The starting design was a 63-residue minibinder that lay across a DUF6318 domain-containing protein from Cellulomonas. A long loop of the binder followed a strand near the end of the target chain, while its third helix rested on the face of the target's sheet.

Target sequence: MAQATVTPPVTSRATVTPRPTGKPTPIPSPTSTAEDFDATIPPKRPTALDGPPSEESAAEAAKYFLALFPYVFATGDLAEWRAMSGESCKYCAGTVEQVETEQAAGKRRTGGRIEIDYADSVLVDGRQYGVGVTFREHEGKLFRSDGSVEKDIDYVLEARMEFLVSWTEHGWRVDGVDIKWSNPV

Starting binder: MTEEQLKKVKELIKKYPKSSEEDIKKAGEFLGIPYIPAPPDKNDLRRLSKEEKIEFYKLFFLS

Predicted structure:
Amino acid sequence: MAQATVTPPVTSRATVTPRPTGKPTPIPSPTSTAEDFDATIPPKRPTALDGPPSEESAAEAAKYFLALFPYVFATGDLAEWRAMSGESCKYCAGTVEQVETEQAAGKRRTGGRIEIDYADSVLVDGRQYGVGVTFREHEGKLFRSDGSVEKDIDYVLEARMEFLVSWTEHGWRVDGVDIKWSNPV
Amino acid sequence: MTEEQLKKVKELIKKYPKSSEEDIKKAGEFLGIPYIPAPPDKNDLRRLSKEEKIEFYKLFFLS
């Protein structure tokens, strides 16, 4: 009695996902270069953040904090994000919780490069500044612990955020963040 | 700041409310940035004068 146990080859032909997408056409823009971006490399901290405080350096602080976003998700390294996060910033705390949850599940993110389009800032009073940032978040993926793709964002998102930041004895502190709008581009 | 400038800022506060859980759910899922559809004029906050921006930040974050 021969038992020919051919375990069917796992030809993981990705079955058709019925997920409709607003994905761009197959002809990508030549300026889309998400493949060159490595989120595990920490963003360069601008020397402007060392002081003195100004509307310009407040904008640099907000842009730097935003650039930390793909890094903290790719690595789980929250040291700089926590150091800049003020106690009143619910967005900041929410990001920490999400990173910790993903790291505990063994998940990993790639991509999500932040491209700054515009920043505007004003001294509100004392050492507290308001900063608006318009930017693009480039394509990215979230991987499960087994290496399969949990989420695949295959388009660029344009967005605007408003920041409240304070100059303190310990450097810049992010007191608040709110997203005002975001759209696929 | 004039009464007209203040009215403009208050209209923008109403136009751009704080993000809600409902808005995030409607926008779908993104990598950490919720989808919140842009209005037709995406640059109105950007064009505020410094005096108007100060009032916007006070009303939005500090009130």
């Amino acid at each position: 009695m021969a038992q020919a146990t051919v375990t069917p080859p796992v030809t993981s032909r990705a079955t058709v996902t019925p997920r409709p997408t607003g994905k761009p056409t197959p002809i990508p823009s030549p300026t889309s270069t998400a493949e060159d971006f490595d989120a595990t490399i920490p963003p360069k901290r601008p020397t402007a953040l060392d002081g003195p405080p100004s509307e310009e350096s407040a904008a640099e602080a907000a842009k730097y904090f935003l650039a930390l976003f793909p890094y903290v998700f790719a690595t789980g390294d929250l040291a700089e994000w926590r150091a800049m996060s003020g106690e009143s910033c619910k967005y900041c705390a929410g990001t920490v919780e999400q990173v910790e949850t993903e790291q505990a599940a063994g998940k990993r993110r790639t991509g999500g490069r932040i491209e700054i389009d515009y920043a505007d800032s004003v001294l509100v009073d004392g050492r507290q500044y308001g900063v608006g940032v318009t930017f693009r978040e480039h394509e990215g993926k979230l991987f499960r612990s087994d290496g399969s793709v949990e989420k695949d964002i295959d388009y660029v998102l344009e967005a605007r955020m408003e920041f409240l930041v304070s100059w303190t004895e310990h450097g810049w502190r992010v007191d608040g963040v709110d997203i005002k709008w975001s759209n696929p581009v | 700041m004039t009464e007209e400038q203040l009215k403009k800022v208050k209209e923008l506060i109403k136009k751009y409310p704080k993000s809600s859980e409902e808005d995030i759910k409607k926008a779908g899922e993104f990598l950490g940035i919720p989808y919140i559809p842009a209005p037709p004029d995406k640059n109105d906050l950007r064009r505020l004068s410094k005096e108007e921006k100060i009032e916007f930040y006070k009303l939005f974050f500090l009130s």

In the loop, binder Ile36 formed a main-chain hydrogen bond with target Ser182, and several of its neighbors gathered around target Trp181. From the helix, binder Tyr57 and Phe61 covered a patch that included target Val122, Val124 and Leu164. All structures and effects described here come from computational prediction, and none has been checked by experiment. Each step was made on the best design up to that point, the current lead, and compared with it.

The first step, S19T, raised computed binding and was kept. Like the serine before it, the binder's threonine hydrogen-bonded to target Asp178 and to the backbone of Ile179. Elsewhere, binder Glu21 met target Lys90, and binder Lys42 gained a backbone hydrogen bond with target Trp181. Threonine retains the hydroxyl and adds a methyl branch, which may have steadied this loop.

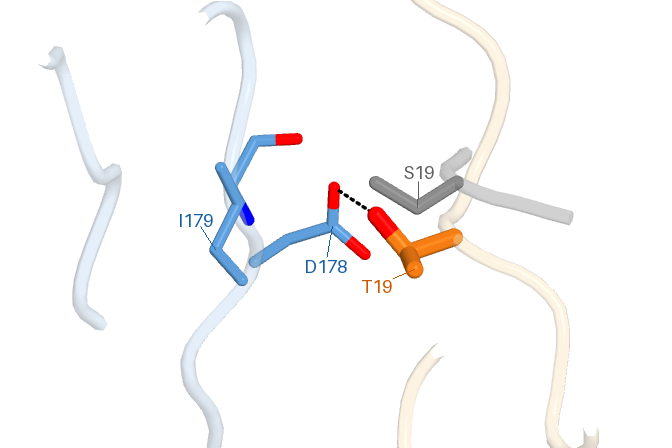
S19T, with the old side chain in gray, the new one in orange, and target Asp178 and Ile179 in blue. Each close-up shows one of several predicted models, with close polar atoms joined by dashes; the text follows the consensus of the predictions, so the two can differ.

With R46Y and F61V together, the modelled interface deteriorated. The binder's new Tyr46 stayed against target Tyr118 and also reached Asp120. In the third helix, Phe61 had spanned target Glu162, Phe163, Leu164 and Gly176, whereas valine reached only Leu164. Losing the broad ring is a plausible cause, although the two substitutions were not tested separately.

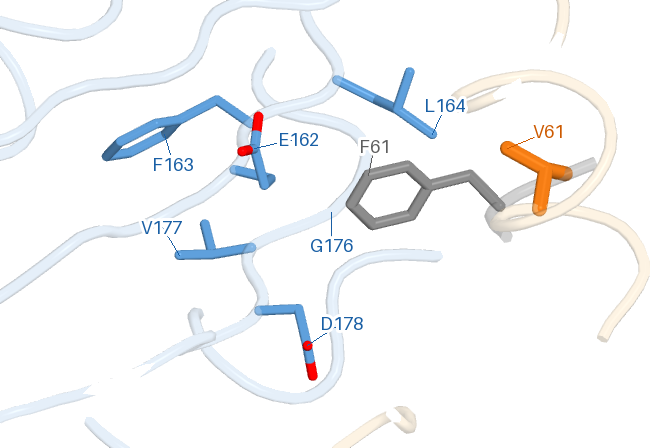
F61V beside target Glu162, Phe163, Leu164 and Gly176.

Next came L31I and G32A, and computed binding went up, so both joined the current lead. Binder residue 31 traded its contacts with target Arg109, Gly140 and Ile153 for one with Glu137, while Ala32, like the glycine it replaced, only grazed the target. Nearby, binder Glu29 gained a backbone hydrogen bond to target Arg109. The loop may have settled more comfortably, but neither substitution can claim the credit alone.

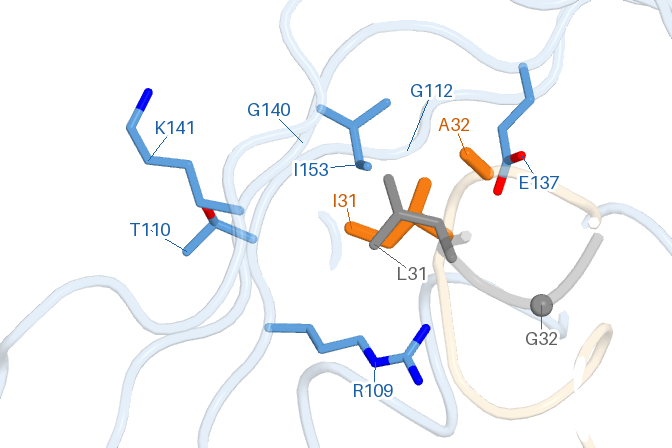
L31I and G32A near target Arg109, Glu137, Gly140 and Ile153.

The pairing of K50N and K53R in the third helix was predicted to be harmful. Binder Lys50 had formed a salt bridge with target Glu55, which neutral asparagine could not supply. Binder Arg53 preserved the bridge to target Asp120 but gave up the lysine's contact with Val122. Either loss could have contributed.

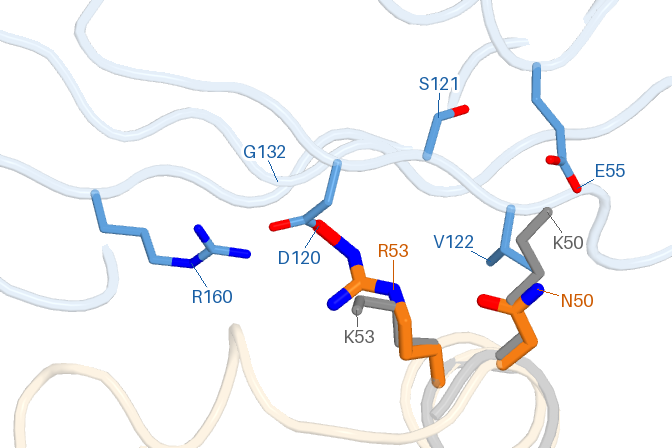
K50N and K53R with target Glu55, Asp120 and Val122.

L62R left computed binding about level and was not adopted. The binder's leucine had leaned on target Leu164; arginine instead made a salt bridge with target Asp125 and a hydrogen bond to Gln128. The polar contacts seem to have been a roughly even trade for the hydrophobic one.

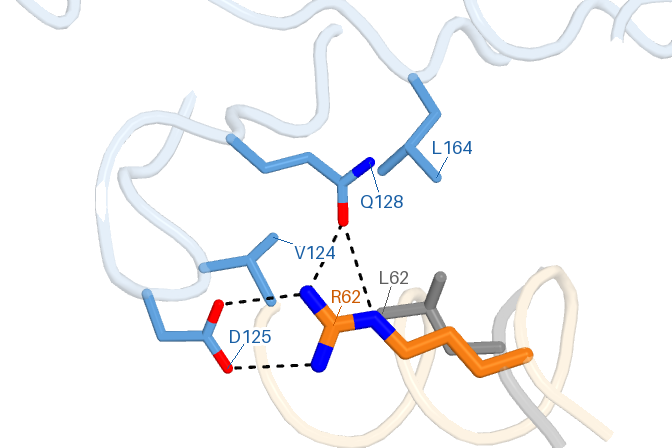
L62R among target Val124, Asp125, Gln128 and Leu164.

When Y57Q was combined with F60Y, computed binding went down. Binder Tyr57 had done two jobs, laying its ring across the target sheet around Val122 and Val124 while hydrogen-bonding to Glu162 and the backbone of Val131 and Gly132. Glutamine kept the Glu162 bond but lost the backbone bonds and covered less surface. The binder's new Tyr60 added hydrogen bonds to target Asp178 and Lys180, so the losses at position 57 look the likelier cause.

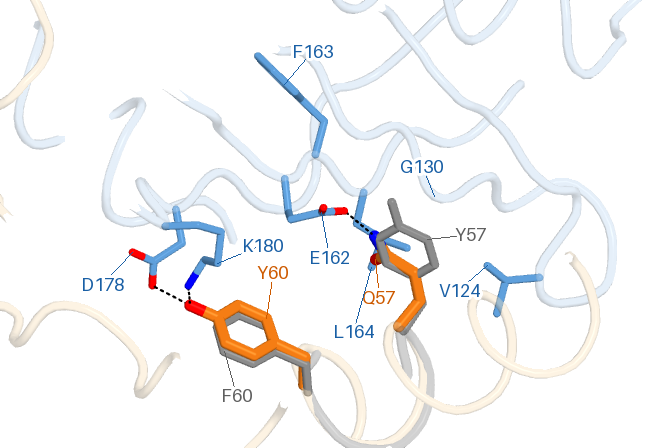
Y57Q and F60Y with target Val124, Gly130, Glu162, Asp178 and Lys180.

P37W with L45Y was predicted to be harmless but no better, and the current lead stood. Binder Pro37 had hardly engaged the target, whereas tryptophan lay against Lys180 and Trp181. Binder Tyr45 kept the leucine's contact with target Lys180 and extended to Arg160 and Glu162. However, binder Tyr35 and Ile36 parted from target Pro184 and Ile179, respectively, which may have cancelled the gains.

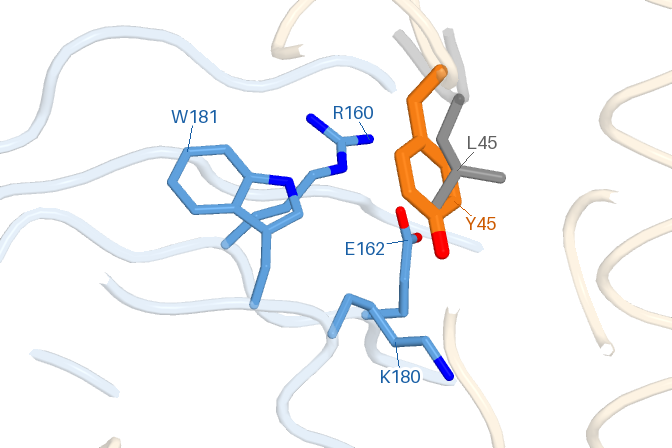
L45Y next to target Arg160, Glu162, Lys180 and Trp181.

After A32K, the modelled interface deteriorated. In place of alanine's faint contacts, the binder's lysine touched target Ile153 and Leu157, formed a salt bridge with Glu137 and hydrogen-bonded to the backbone of His138. Those gains do not explain the result. The bond from binder Glu29 to target Arg109 disappeared, and confining a long, charged side chain here may have cost more than it returned.

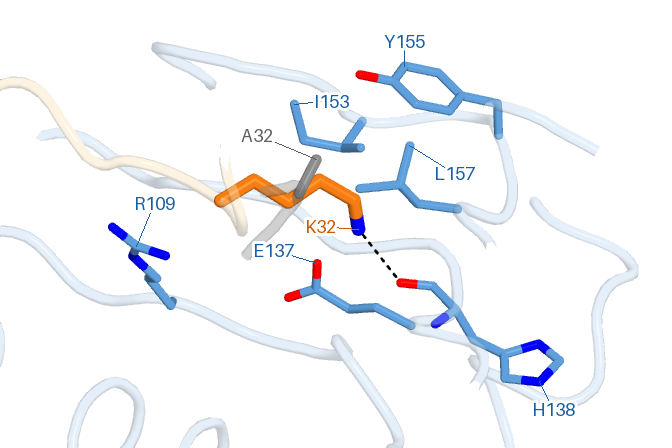
A32K with target Glu137, His138, Ile153 and Leu157.

L45R sent computed binding down. Binder residue 45 left target Lys180 to form salt bridges with Asp120 and Glu162, which also put it close to the positive charge of target Arg160. Meanwhile, binder Ala38 lost its hold on target Trp181 and Asn183. Since tyrosine had been tolerated here in a paired step, charge repulsion or a shifted loop seems more likely than size alone.

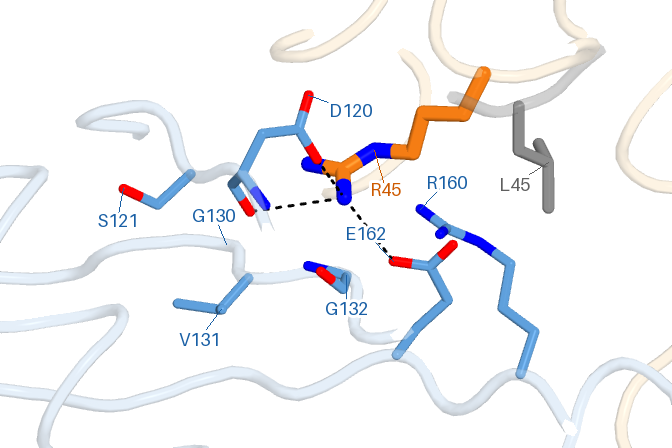
L45R near target Asp120, Arg160 and Glu162.

The substitution L62W was predicted to be harmful. The binder's tryptophan gave up the leucine's contact with target Leu164, lying instead against Val124 and Asp125 and hydrogen-bonding to Gln128. Arginine had also left Leu164, without a penalty, so perhaps its salt bridge compensated in a way the bulky ring could not.

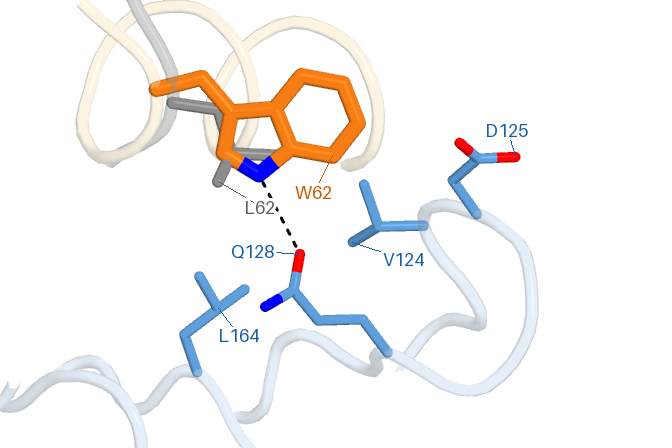
L62W beside target Val124, Asp125, Gln128 and Leu164.

Making K42F and R46G together lowered computed binding. Phenylalanine at binder position 42 maintained the contacts with target Trp181 but could not reproduce the lysine's salt bridge to Glu158. Glycine at position 46 removed the side chain that had rested on target Tyr118, and it probably loosened the loop too. The step could not show which mattered more.

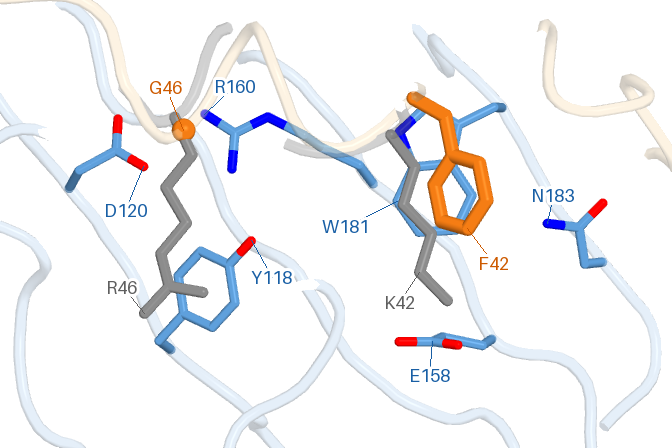
K42F and R46G with target Tyr118, Glu158 and Trp181.

With I31T, the modelled interface held steady, and isoleucine stayed in the current lead. The binder's threonine had no lasting contact with the target, where isoleucine had touched Glu137. Binder Glu29 lost its bond to target Arg109, while binder Ala32 came up against target Phe69. The isoleucine's own contact therefore appeared to be dispensable.

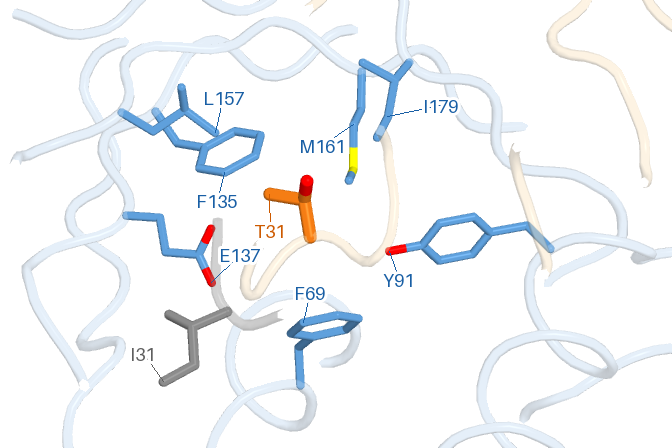
I31T, with the old binder laid onto the new pose, near target Phe69, Phe135, Glu137 and Leu157.

I24A, in the second helix, was predicted to be harmless, though it brought no gain and was not kept. Binder Ile24 had touched target Lys90 and Tyr91, and alanine made no consistent contact. That patch apparently contributed little.

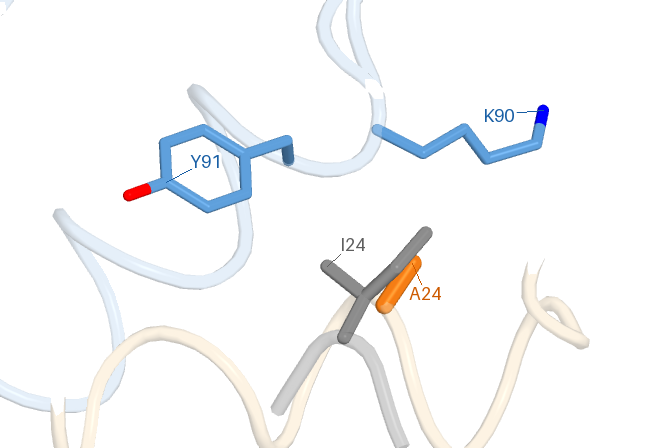
I24A opposite target Lys90 and Tyr91.

On making Y16F, computed binding went down sharply. The binder's phenylalanine still lay against target Lys180, kept the backbone hydrogen bond to it and even reached Trp181, although binder Pro39 lost touch with that tryptophan. These modest changes do not account for so large a drop. The missing hydroxyl may have supported the binder's own shape, but that is conjecture.

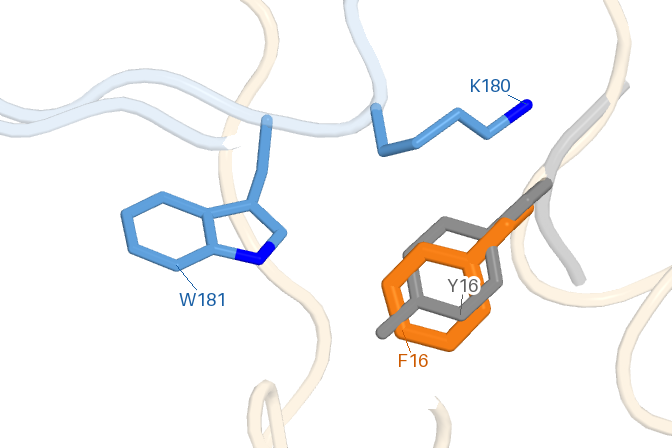
Y16F alongside target Lys180 and Trp181.

I31G improved the modelled interface and was carried forward. Glycine gave up the isoleucine's contact with target Glu137 and only skimmed the surface, but its neighbors gained: binder Ala32 met target Phe69, binder Ile33 met target Glu137, and binder Pro34 met target Ile179. Threonine had also allowed the Phe69 contact without any benefit, so glycine's lack of a side chain, or its backbone freedom, may have let more of the loop settle in.

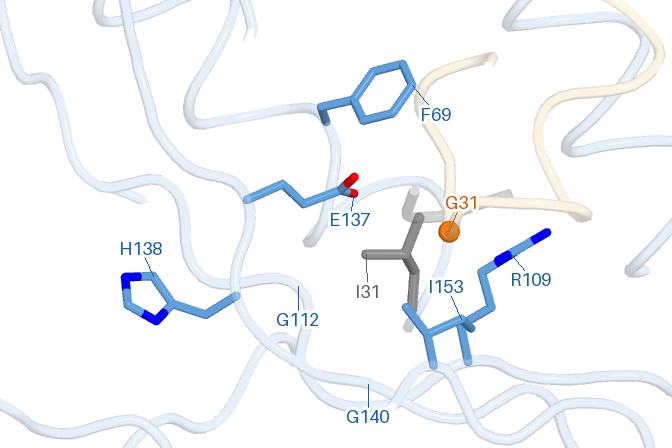
I31G with target Phe69, Arg109, Glu137 and Ile153.

Computed binding scarcely moved with I24Y and F30Y, and neither was retained. Binder Tyr24 stayed on target Tyr91 and exchanged the isoleucine's contact with Gly94 for a hydrogen bond to the backbone of Val177. Binder Phe30 had rested on target Tyr155 and Leu157, whereas tyrosine made only glancing contacts. A gain and a loss may have offset each other, or both may have been minor.

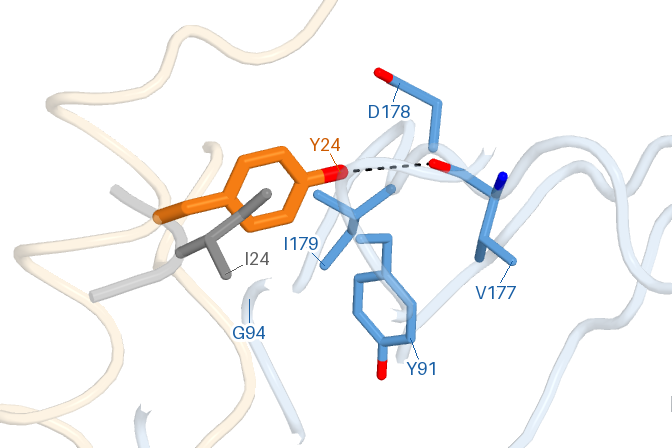
I24Y near target Tyr91, Gly94 and Val177.

Together, T19Y and A38M were predicted to be harmful. Tyrosine at binder position 19 kept the main-chain bond to target Asp178 and touched Ile179, but it lost the threonine's side-chain hydrogen bonds to both. Backbone bonds from binder Tyr16 to target Lys180 and from binder Lys42 to target Trp181 also vanished. Binder Met38 touched target Trp181 and Asn183 as alanine had, which makes position 19 the stronger suspect.

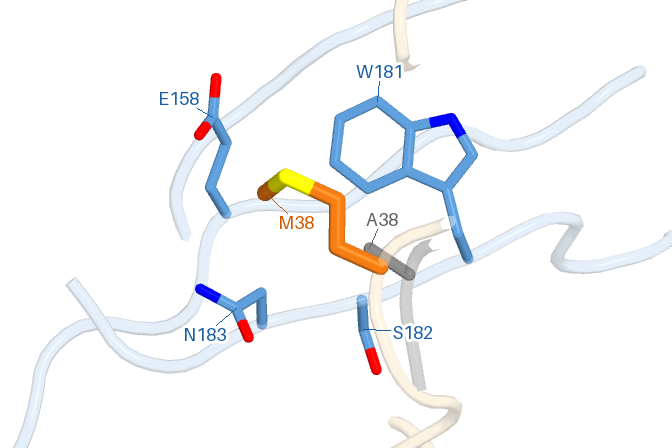
A38M beside target Glu158, Trp181, Ser182 and Asn183.

The best design overall carried S19T, G32A and a glycine in place of the original Leu31. Its computed binding was far above that of the start, and its interface was predicted with confidence.

Final binder: MTEEQLKKVKELIKKYPKTSEEDIKKAGEFGAIPYIPAPPDKNDLRRLSKEEKIEFYKLFFLS

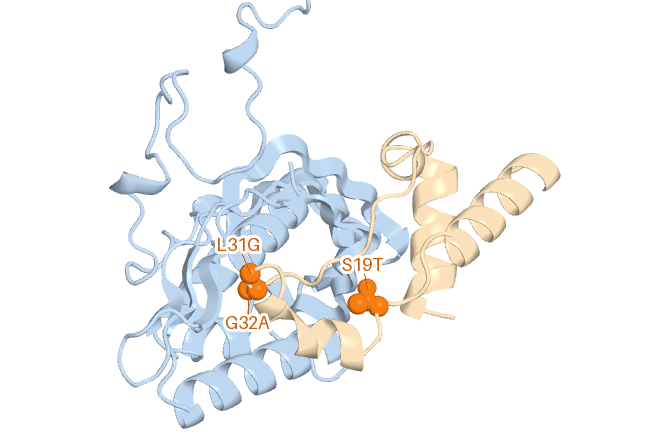
The whole final complex, with the target in pale blue, the binder in pale orange and the side chains that differ from the start as orange spheres.

For this target, the predictions favor a binder that holds the strand from Asp178 to Pro184 through hydrogen bonds and close packing. On the binder, that means threonine at position 19, where a small hydroxyl side chain reaches target Asp178 and Ile179, and tyrosine at 16, where even phenylalanine was very costly. Binder Ile36 pairs with the same strand. Leading into it, glycine at 31 and alanine at 32 appear to help Ile33 lie against target Phe69, Phe135, Leu157 and Met161.

On the target's sheet, the predictions favor keeping the binder's aromatic Tyr57 and Phe61, along with lysines at 42, 50 and 53 facing target Glu158, Glu55 and Asp120, respectively, although this evidence came from paired substitutions. Binder position 24 was forgiving, and 62 accepted leucine or arginine. The predictions argue against lysine at 32, arginine at 45, tryptophan at 62 and probably a large ring at 19: each made new contacts, yet computed binding went down in the designs that carried them.